Interviewer: Our target is a PaaI family thioesterase from Alcaligenaceae: MTRSVDPDDTNWRERSVPGLMDTLGPLLSKKDGDQWLYGLRIRQEHLNPFNIVHGGTITTLMDQTVSVVAWAHTHKSPCVTVQLNVSFLGSARLGDLLVASGRVVKATGSLLFVEGHIMVNENVIATAQGVMKRVNPN

The starting minibinder is: GFELEYNEEDFKDDDSYKKAAAFLREAFDKIDEEGGLPTEKQRKQLQFALYNLQMSVVAVIEDEEEQEEAAEAAKEFQEKLNKVEAKAAEAAQ

Computed backbone of the complex, before any changes:
Amino acid sequence: MTRSVDPDDTNWRERSVPGLMDTLGPLLSKKDGDQWLYGLRIRQEHLNPFNIVHGGTITTLMDQTVSVVAWAHTHKSPCVTVQLNVSFLGSARLGDLLVASGRVVKATGSLLFVEGHIMVNENVIATAQGVMKRVNPN
Amino acid sequence: GFELEYNEEDFKDDDSYKKAAAFLREAFDKIDEEGGLPTEKQRKQLQFALYNLQMSVVAVIEDEEEQEEAAEAAKEFQEKLNKVEAKAAEAAQ
């Protein structure tokens, strides 16, 4: 359960995800029951001028999270983001651990309707709803 | 050109990242030896295999050593793919 995640939990593992995620990373992950949780430890470069986590940092982690969930749901087919609506509900600061999770709400044809949330400890700091589209290699 | 065999069914189970890594290794070995430029379709197939490997690192592989090996391979293949894409962009000019 992700309700009360200890930021010093040793079950988190660093993952390399080339590109934007590694630029902000490393991405953290751990398995929680039948699902994966994703994390990002907030450093100075993740903050806005008010020393709160940048909305772009939040959105990057959110997009990564729902992309993996969509990929797993489509039997490991790549998906592209068509729409991602993020609500910024709370603040996170230097040293905080962002914890993200997502799920597929419904899949129809090549479209997947997803949602996700990001927490710091017990507090929800962001939610998202999105549409992913499965991509064909041809 | 050279031939790459891509089979979408190879990427649908929990061990698919091993097949993706093997496909990528074989493909880049051929590119290095033959010097050919993969077609746009072939490059997309490389991208899809690499995506499978990368996502498996974060969503499938539980064993720490196996995950580290897959992650290092994914990084290496991403660098090789970046070079191939740069050459393709130059050739299209």

How does it sit?

Designer: Mainly on its third helix. The binder's Phe48 lies against the target's Pro78 and Val135 through Pro137, while Tyr51, Met55 and Val60 meet the target's Trp71. Binder Val58 nestles among the target's Arg15, Leu27, Tyr38 and Val68. All structures and outcomes here are predicted, not measured.

Interviewer: What happens with the binder mutations p.Tyr6Arg and p.Lys41Thr?

Designer: The candidate ranks worse. Loop residue 6 still touches the target's Pro137, though an aromatic ring may suit proline better. Position 41 loses only a marginal contact.

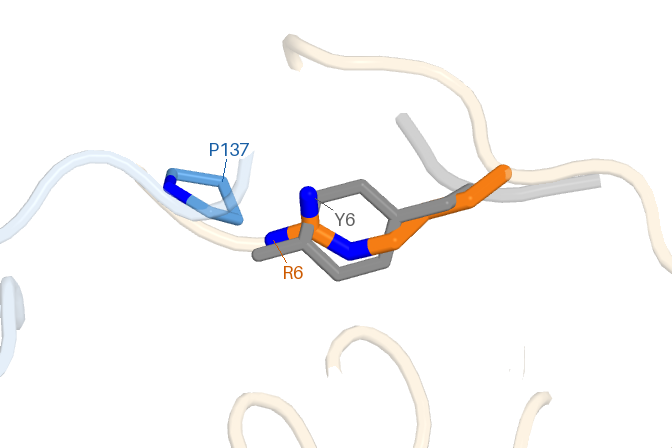
Position 6 in p.Tyr6Arg beside target Pro137, with old side chains gray, new ones orange and target residues blue. Here and below, any dashes link polar atoms that lie close in one sampled model; only those that persist from model to model count as bonds in the text.

Interviewer: And p.Met55Leu with p.Val60Ile?

Designer: Predicted affinity holds about level. Both stay hydrophobic and keep touching the target's Trp71. Leucine adds the target's Val68 and isoleucine its Lys76, without evident benefit.

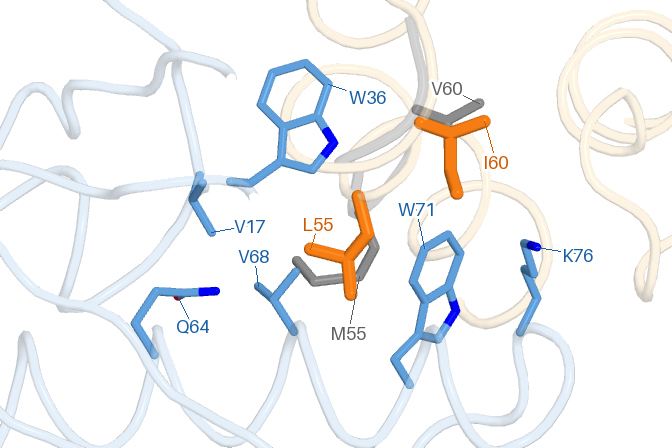
Mutations p.Met55Leu and p.Val60Ile near target Val68, Trp71 and Lys76.

Interviewer: What about p.Phe48Glu and p.Gln78Phe?

Designer: A large predicted loss, with no reliable placement of the binder. Putting a charge against the proline-rich patch that Phe48 covered is a plausible cause, but binder Gln78, which touched the target's Pro18, changes too.

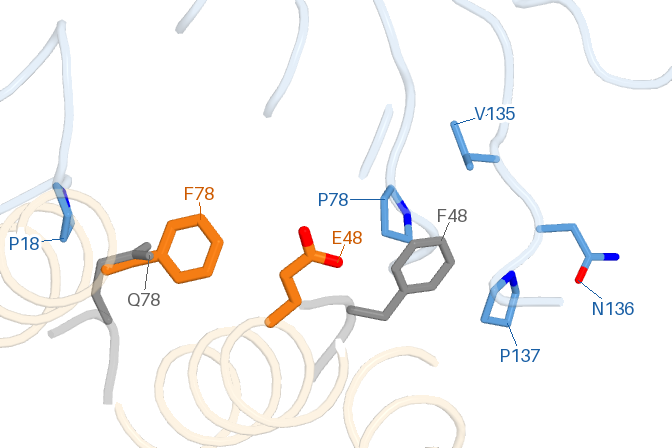
Mutations p.Phe48Glu and p.Gln78Phe overlaid on the earlier pose, near target Pro18, Pro78 and Pro137.

Interviewer: How do p.Asp13Ser and p.Asn52Ala fare?

Designer: The calculation disfavors them. Loop residue 13 keeps its backbone hydrogen bond to the target's Lys76, and position 52 only grazes the target either way. The contacts offer little explanation.

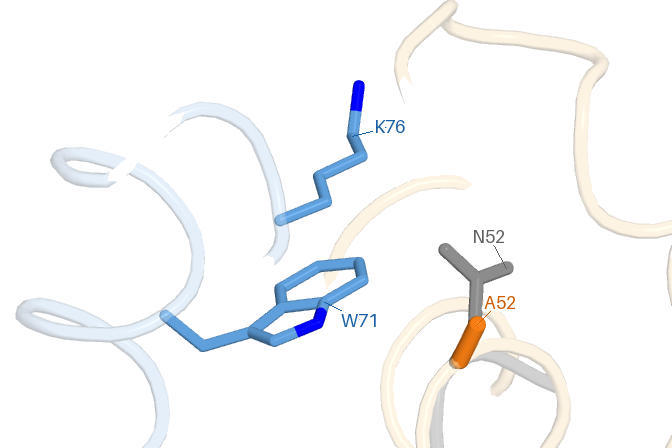
Mutation p.Asn52Ala near target Trp71 and Lys76.

Interviewer: Take p.Val58Leu with p.Gln67Leu.

Designer: Predicted affinity rises, making this the current lead. Leu58 keeps the backbone hydrogen bond to the target's Tyr38 and now packs against its Val17, Gln64 and Val68, perhaps fitting better through longer reach. In helix 4, Leu67 gives up a hydrogen bond to the target's Arg15 but still rests against it. Either mutation could be responsible.

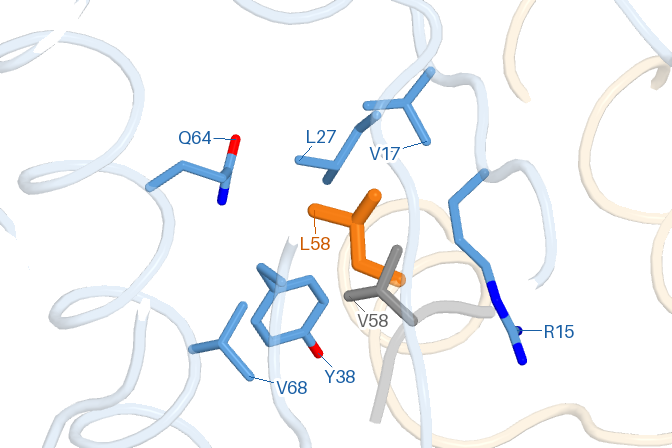
Mutation p.Val58Leu among target Val17, Tyr38, Gln64 and Val68.

Interviewer: What of p.Leu58Arg and p.Ala71Met?

Designer: They rank about the same as the current lead, which stays. Arg58 trades the target's Val17 for Leu27 while retaining Gln64 and Val68, so its long aliphatic stem may substitute for leucine. Binder Met71 adds packing on the target's Arg15 and Ser16, which could mask a cost.

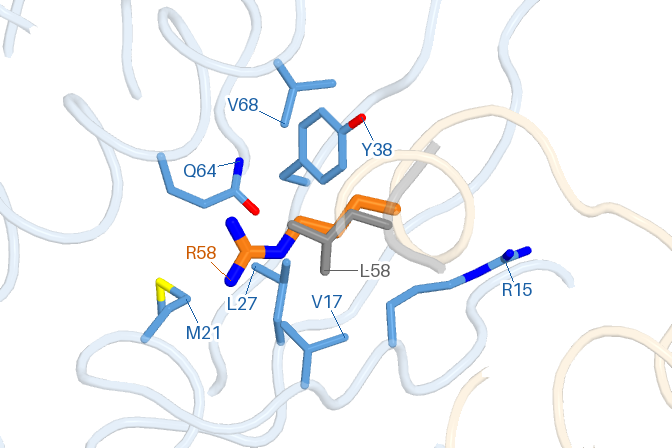
Mutation p.Leu58Arg among target Leu27, Gln64 and Val68.

Interviewer: And p.Lys44Gly with p.Leu58Asp?

Designer: Predicted affinity falls sharply. Asp58 hydrogen-bonds to the target's Gln64 but leaves Val17 and Val68, and a short, charged group probably suits this greasy site poorly. Gly44 nearly loses the target's Pro137 and may loosen helix 3.

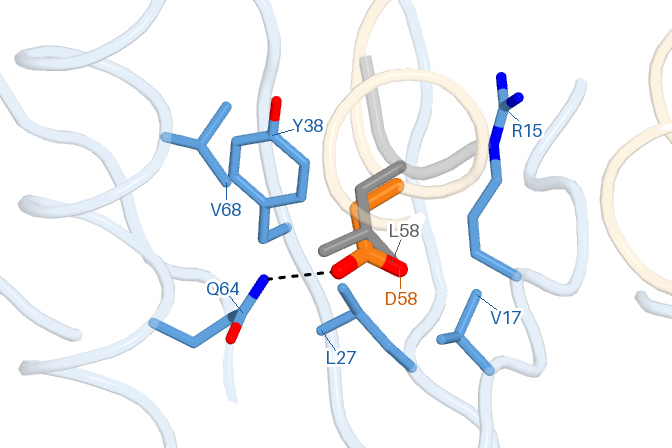
Mutation p.Leu58Asp near target Val17, Leu27, Gln64 and Val68.

Interviewer: Consider p.Tyr6Phe and p.Glu62Gly.

Designer: These are predicted to diminish binding. Phe6 still meets the target's Pro137, but glycine removes the loop's salt bridge to target Lys31 and its packing on Trp36, the likelier cost. Binder Phe48 also loses some contact.

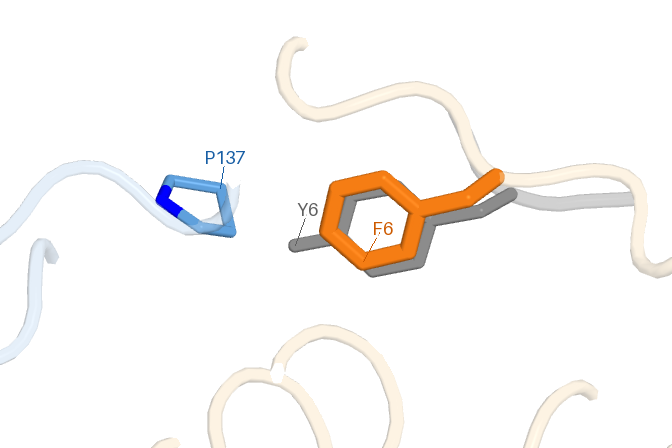
Mutation p.Tyr6Phe beside target Pro137.

Interviewer: What do p.Glu8Pro and p.Ser16Gly do?

Designer: They bring a predicted gain and become the current lead. In helix 1, Pro8 packs on the target's Pro137, which glutamate only brushed, and binder Tyr6 now hydrogen-bonds to that proline's backbone. Gly16 has no steady contact, and binder Asp14 loses its salt bridge to target Lys76. Proline packing may help, though neither mutation appears alone.

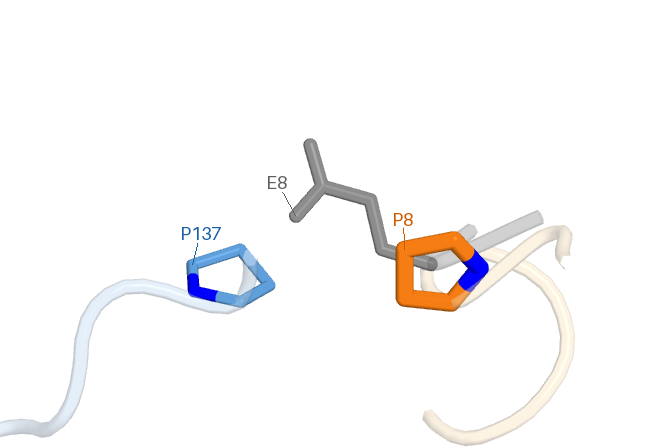
Mutation p.Glu8Pro beside target Pro137.

Interviewer: How about p.Met55Asp and p.Leu58Ala?

Designer: The calculation strongly disfavors them. Asp55 retains only the target's Trp71, losing Ser67 and Val68, and Ala58 keeps just its backbone bond. Together they seem to hollow out the hydrophobic center.

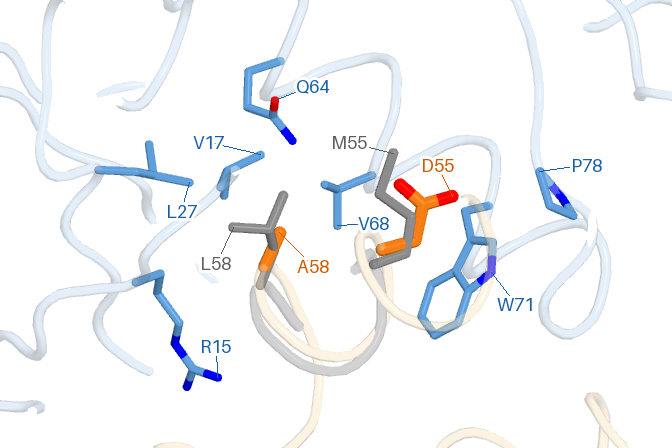
Mutations p.Leu58Ala and p.Met55Asp near target Val17, Val68 and Trp71.

Interviewer: And p.Asp14Asn with p.Leu58Tyr?

Designer: This candidate ranks worse. Tyr58 reaches the target's Arg15 and Leu27 but leaves Val68, suggesting the rigid ring fits less well. Residue 14 remains at the fringe of target Lys76.

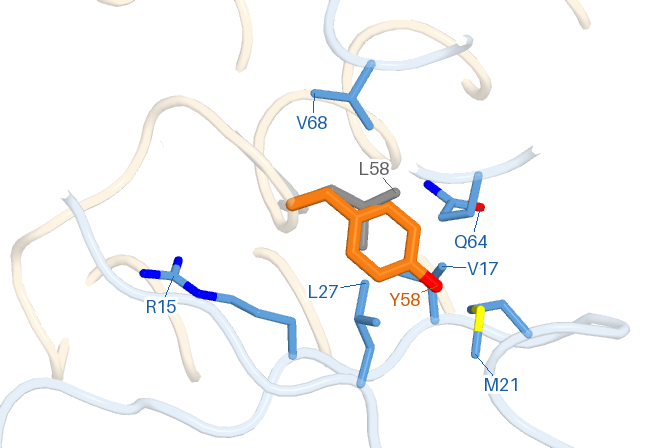
Mutation p.Leu58Tyr among target Arg15, Val17, Leu27 and Val68.

Interviewer: What comes of p.Tyr6Lys and p.Glu62Gly?

Designer: A steep predicted loss. Lys6 drops the hydrogen bond to target Pro137, while Gly62 lets go of target Arg13, Lys31 and Trp36. Neighboring binder residues rearrange and lose backbone bonds to target Arg15, so Glu62 may help anchor this loop.

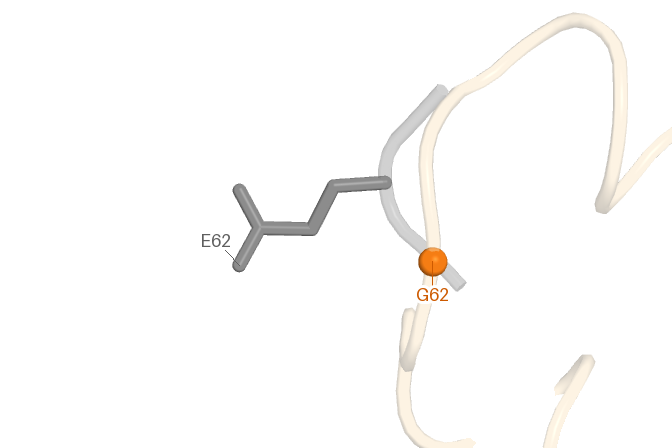
Mutation p.Glu62Gly with the old binder overlaid on the new pose, and no target residue near enough to draw.

Interviewer: Take p.Lys12Glu and p.Lys75Arg.

Designer: Predicted binding is essentially unchanged. Residue 12 only skims the target's His75 and Lys76, which may be why its charge can flip. Binder Arg75 lies against target Pro18 as lysine did.

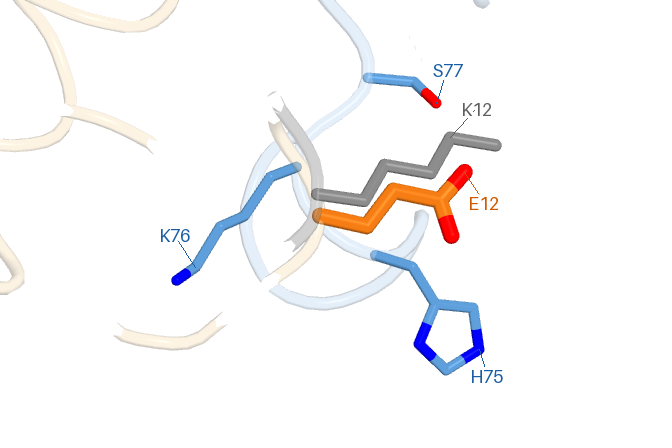
Mutation p.Lys12Glu near target His75, Lys76 and Ser77.

Interviewer: What about p.Met55Val and p.Leu58Thr?

Designer: Predicted affinity falls. Val55 loses the target's Ser67, and Thr58 loses its Gln64 and Val68 while gaining Leu27. These shorter, beta-branched residues probably reach less well and are less suited to a helix.

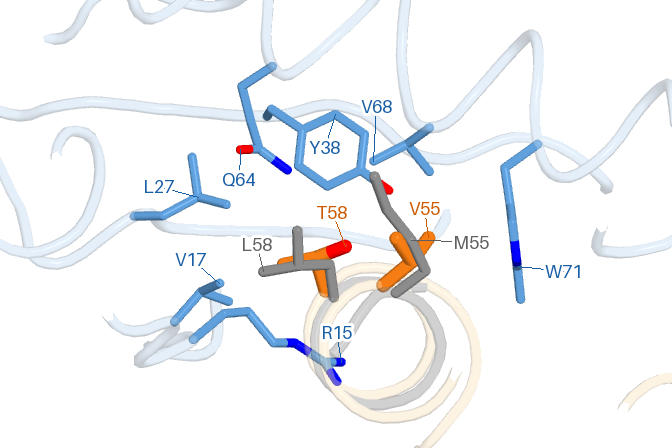
Mutations p.Leu58Thr and p.Met55Val near target Gln64, Val68 and Trp71.

Interviewer: And p.Met55Trp with p.Ala74Leu?

Designer: The candidate ranks far worse. Trp55 adds target Gln64, and Leu74 in helix 4 gains target Val17 and Pro18. Yet hydrogen bonds from binder Tyr6 and Asn52 disappear, suggesting that the bulk disturbs the fit.

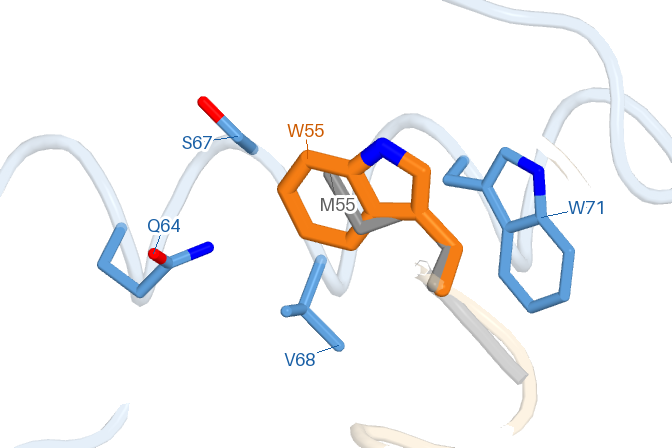
Mutation p.Met55Trp against target Gln64, Ser67, Val68 and Trp71.

Interviewer: How do p.Tyr17His and p.Tyr51Val fare?

Designer: They are predicted to boost binding and become the current lead. Residue 17, in helix 2, has no steady target contact either way. Val51 keeps the target's Pro78 but gives up Trp71 and a hydrogen bond to the Cys79 backbone. Meanwhile, binder Phe48 regains target Val135 and Asn52 gains Pro78. A smaller residue may let helix 3 settle, though His17 could contribute.

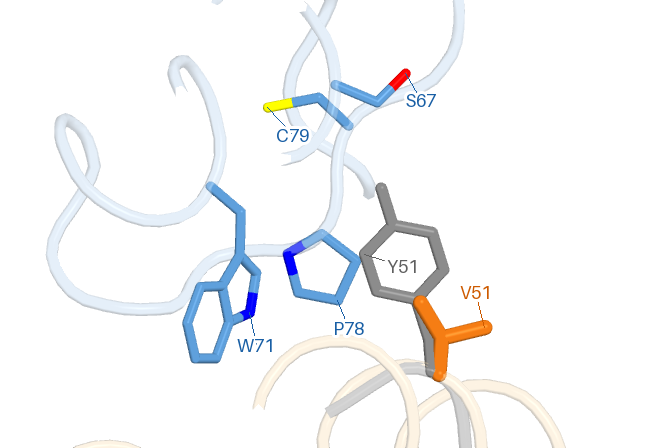
Mutation p.Tyr51Val near target Trp71, Pro78 and Cys79.

Interviewer: What of p.Met55Trp with p.Ala59Trp?

Designer: Predicted affinity drops steeply. Trp55 touches the same residues as methionine, while Trp59 spreads onto the target's Trp36, Val68, Val69 and Ala72. Crowding is plausible, since added contact brings no reward.

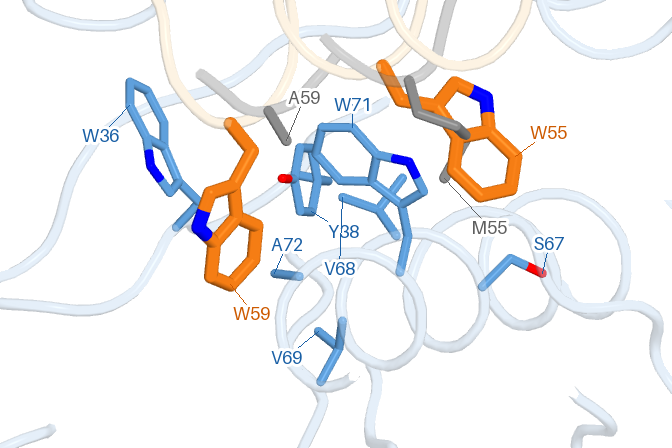
Mutations p.Ala59Trp and p.Met55Trp near target Trp36, Val68 and Trp71.

Interviewer: Which design is best overall?

Designer: The one carrying p.Glu8Pro, p.Ser16Gly, p.Tyr17His, p.Tyr51Val, p.Val58Leu and p.Gln67Leu. It ranks far better than the start, with a confidently predicted interface.

Its sequence is: GFELEYNPEDFKDDDGHKKAAAFLREAFDKIDEEGGLPTEKQRKQLQFALVNLQMSVLAVIEDEEELEEAAEAAKEFQEKLNKVEAKAAEAAQ

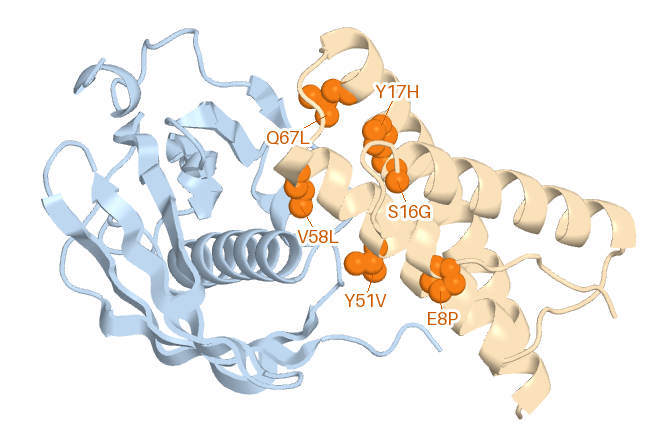
The final complex, with the target pale blue, the binder pale orange and changed side chains as orange spheres.

Interviewer: So what does this target want?

Designer: With the caveat that mutations came in pairs, the predictions favor medium-sized hydrophobic residues at the center: methionine or possibly leucine at binder position 55, against the target's Val68 and Trp71, and leucine at 58, against its Val17, Gln64 and Val68. Arginine at 58 seems tolerable.

Around them, the favored binder has Phe48 and a compact Val51 on target Pro78, Tyr6 and Pro8 at target Pro137, and Leu67 on target Arg15. Its Glu62 pairs with target Lys31, and the backbone from 57 to 62 hydrogen-bonds to the target's strands.

The predictions argue against acids at binder positions 48, 55 or 58, short side chains at 55 or 58, tyrosine at 58, tryptophan at 55 or 59, and glycine at 62. They appear to reward a snug fit more than extra contact.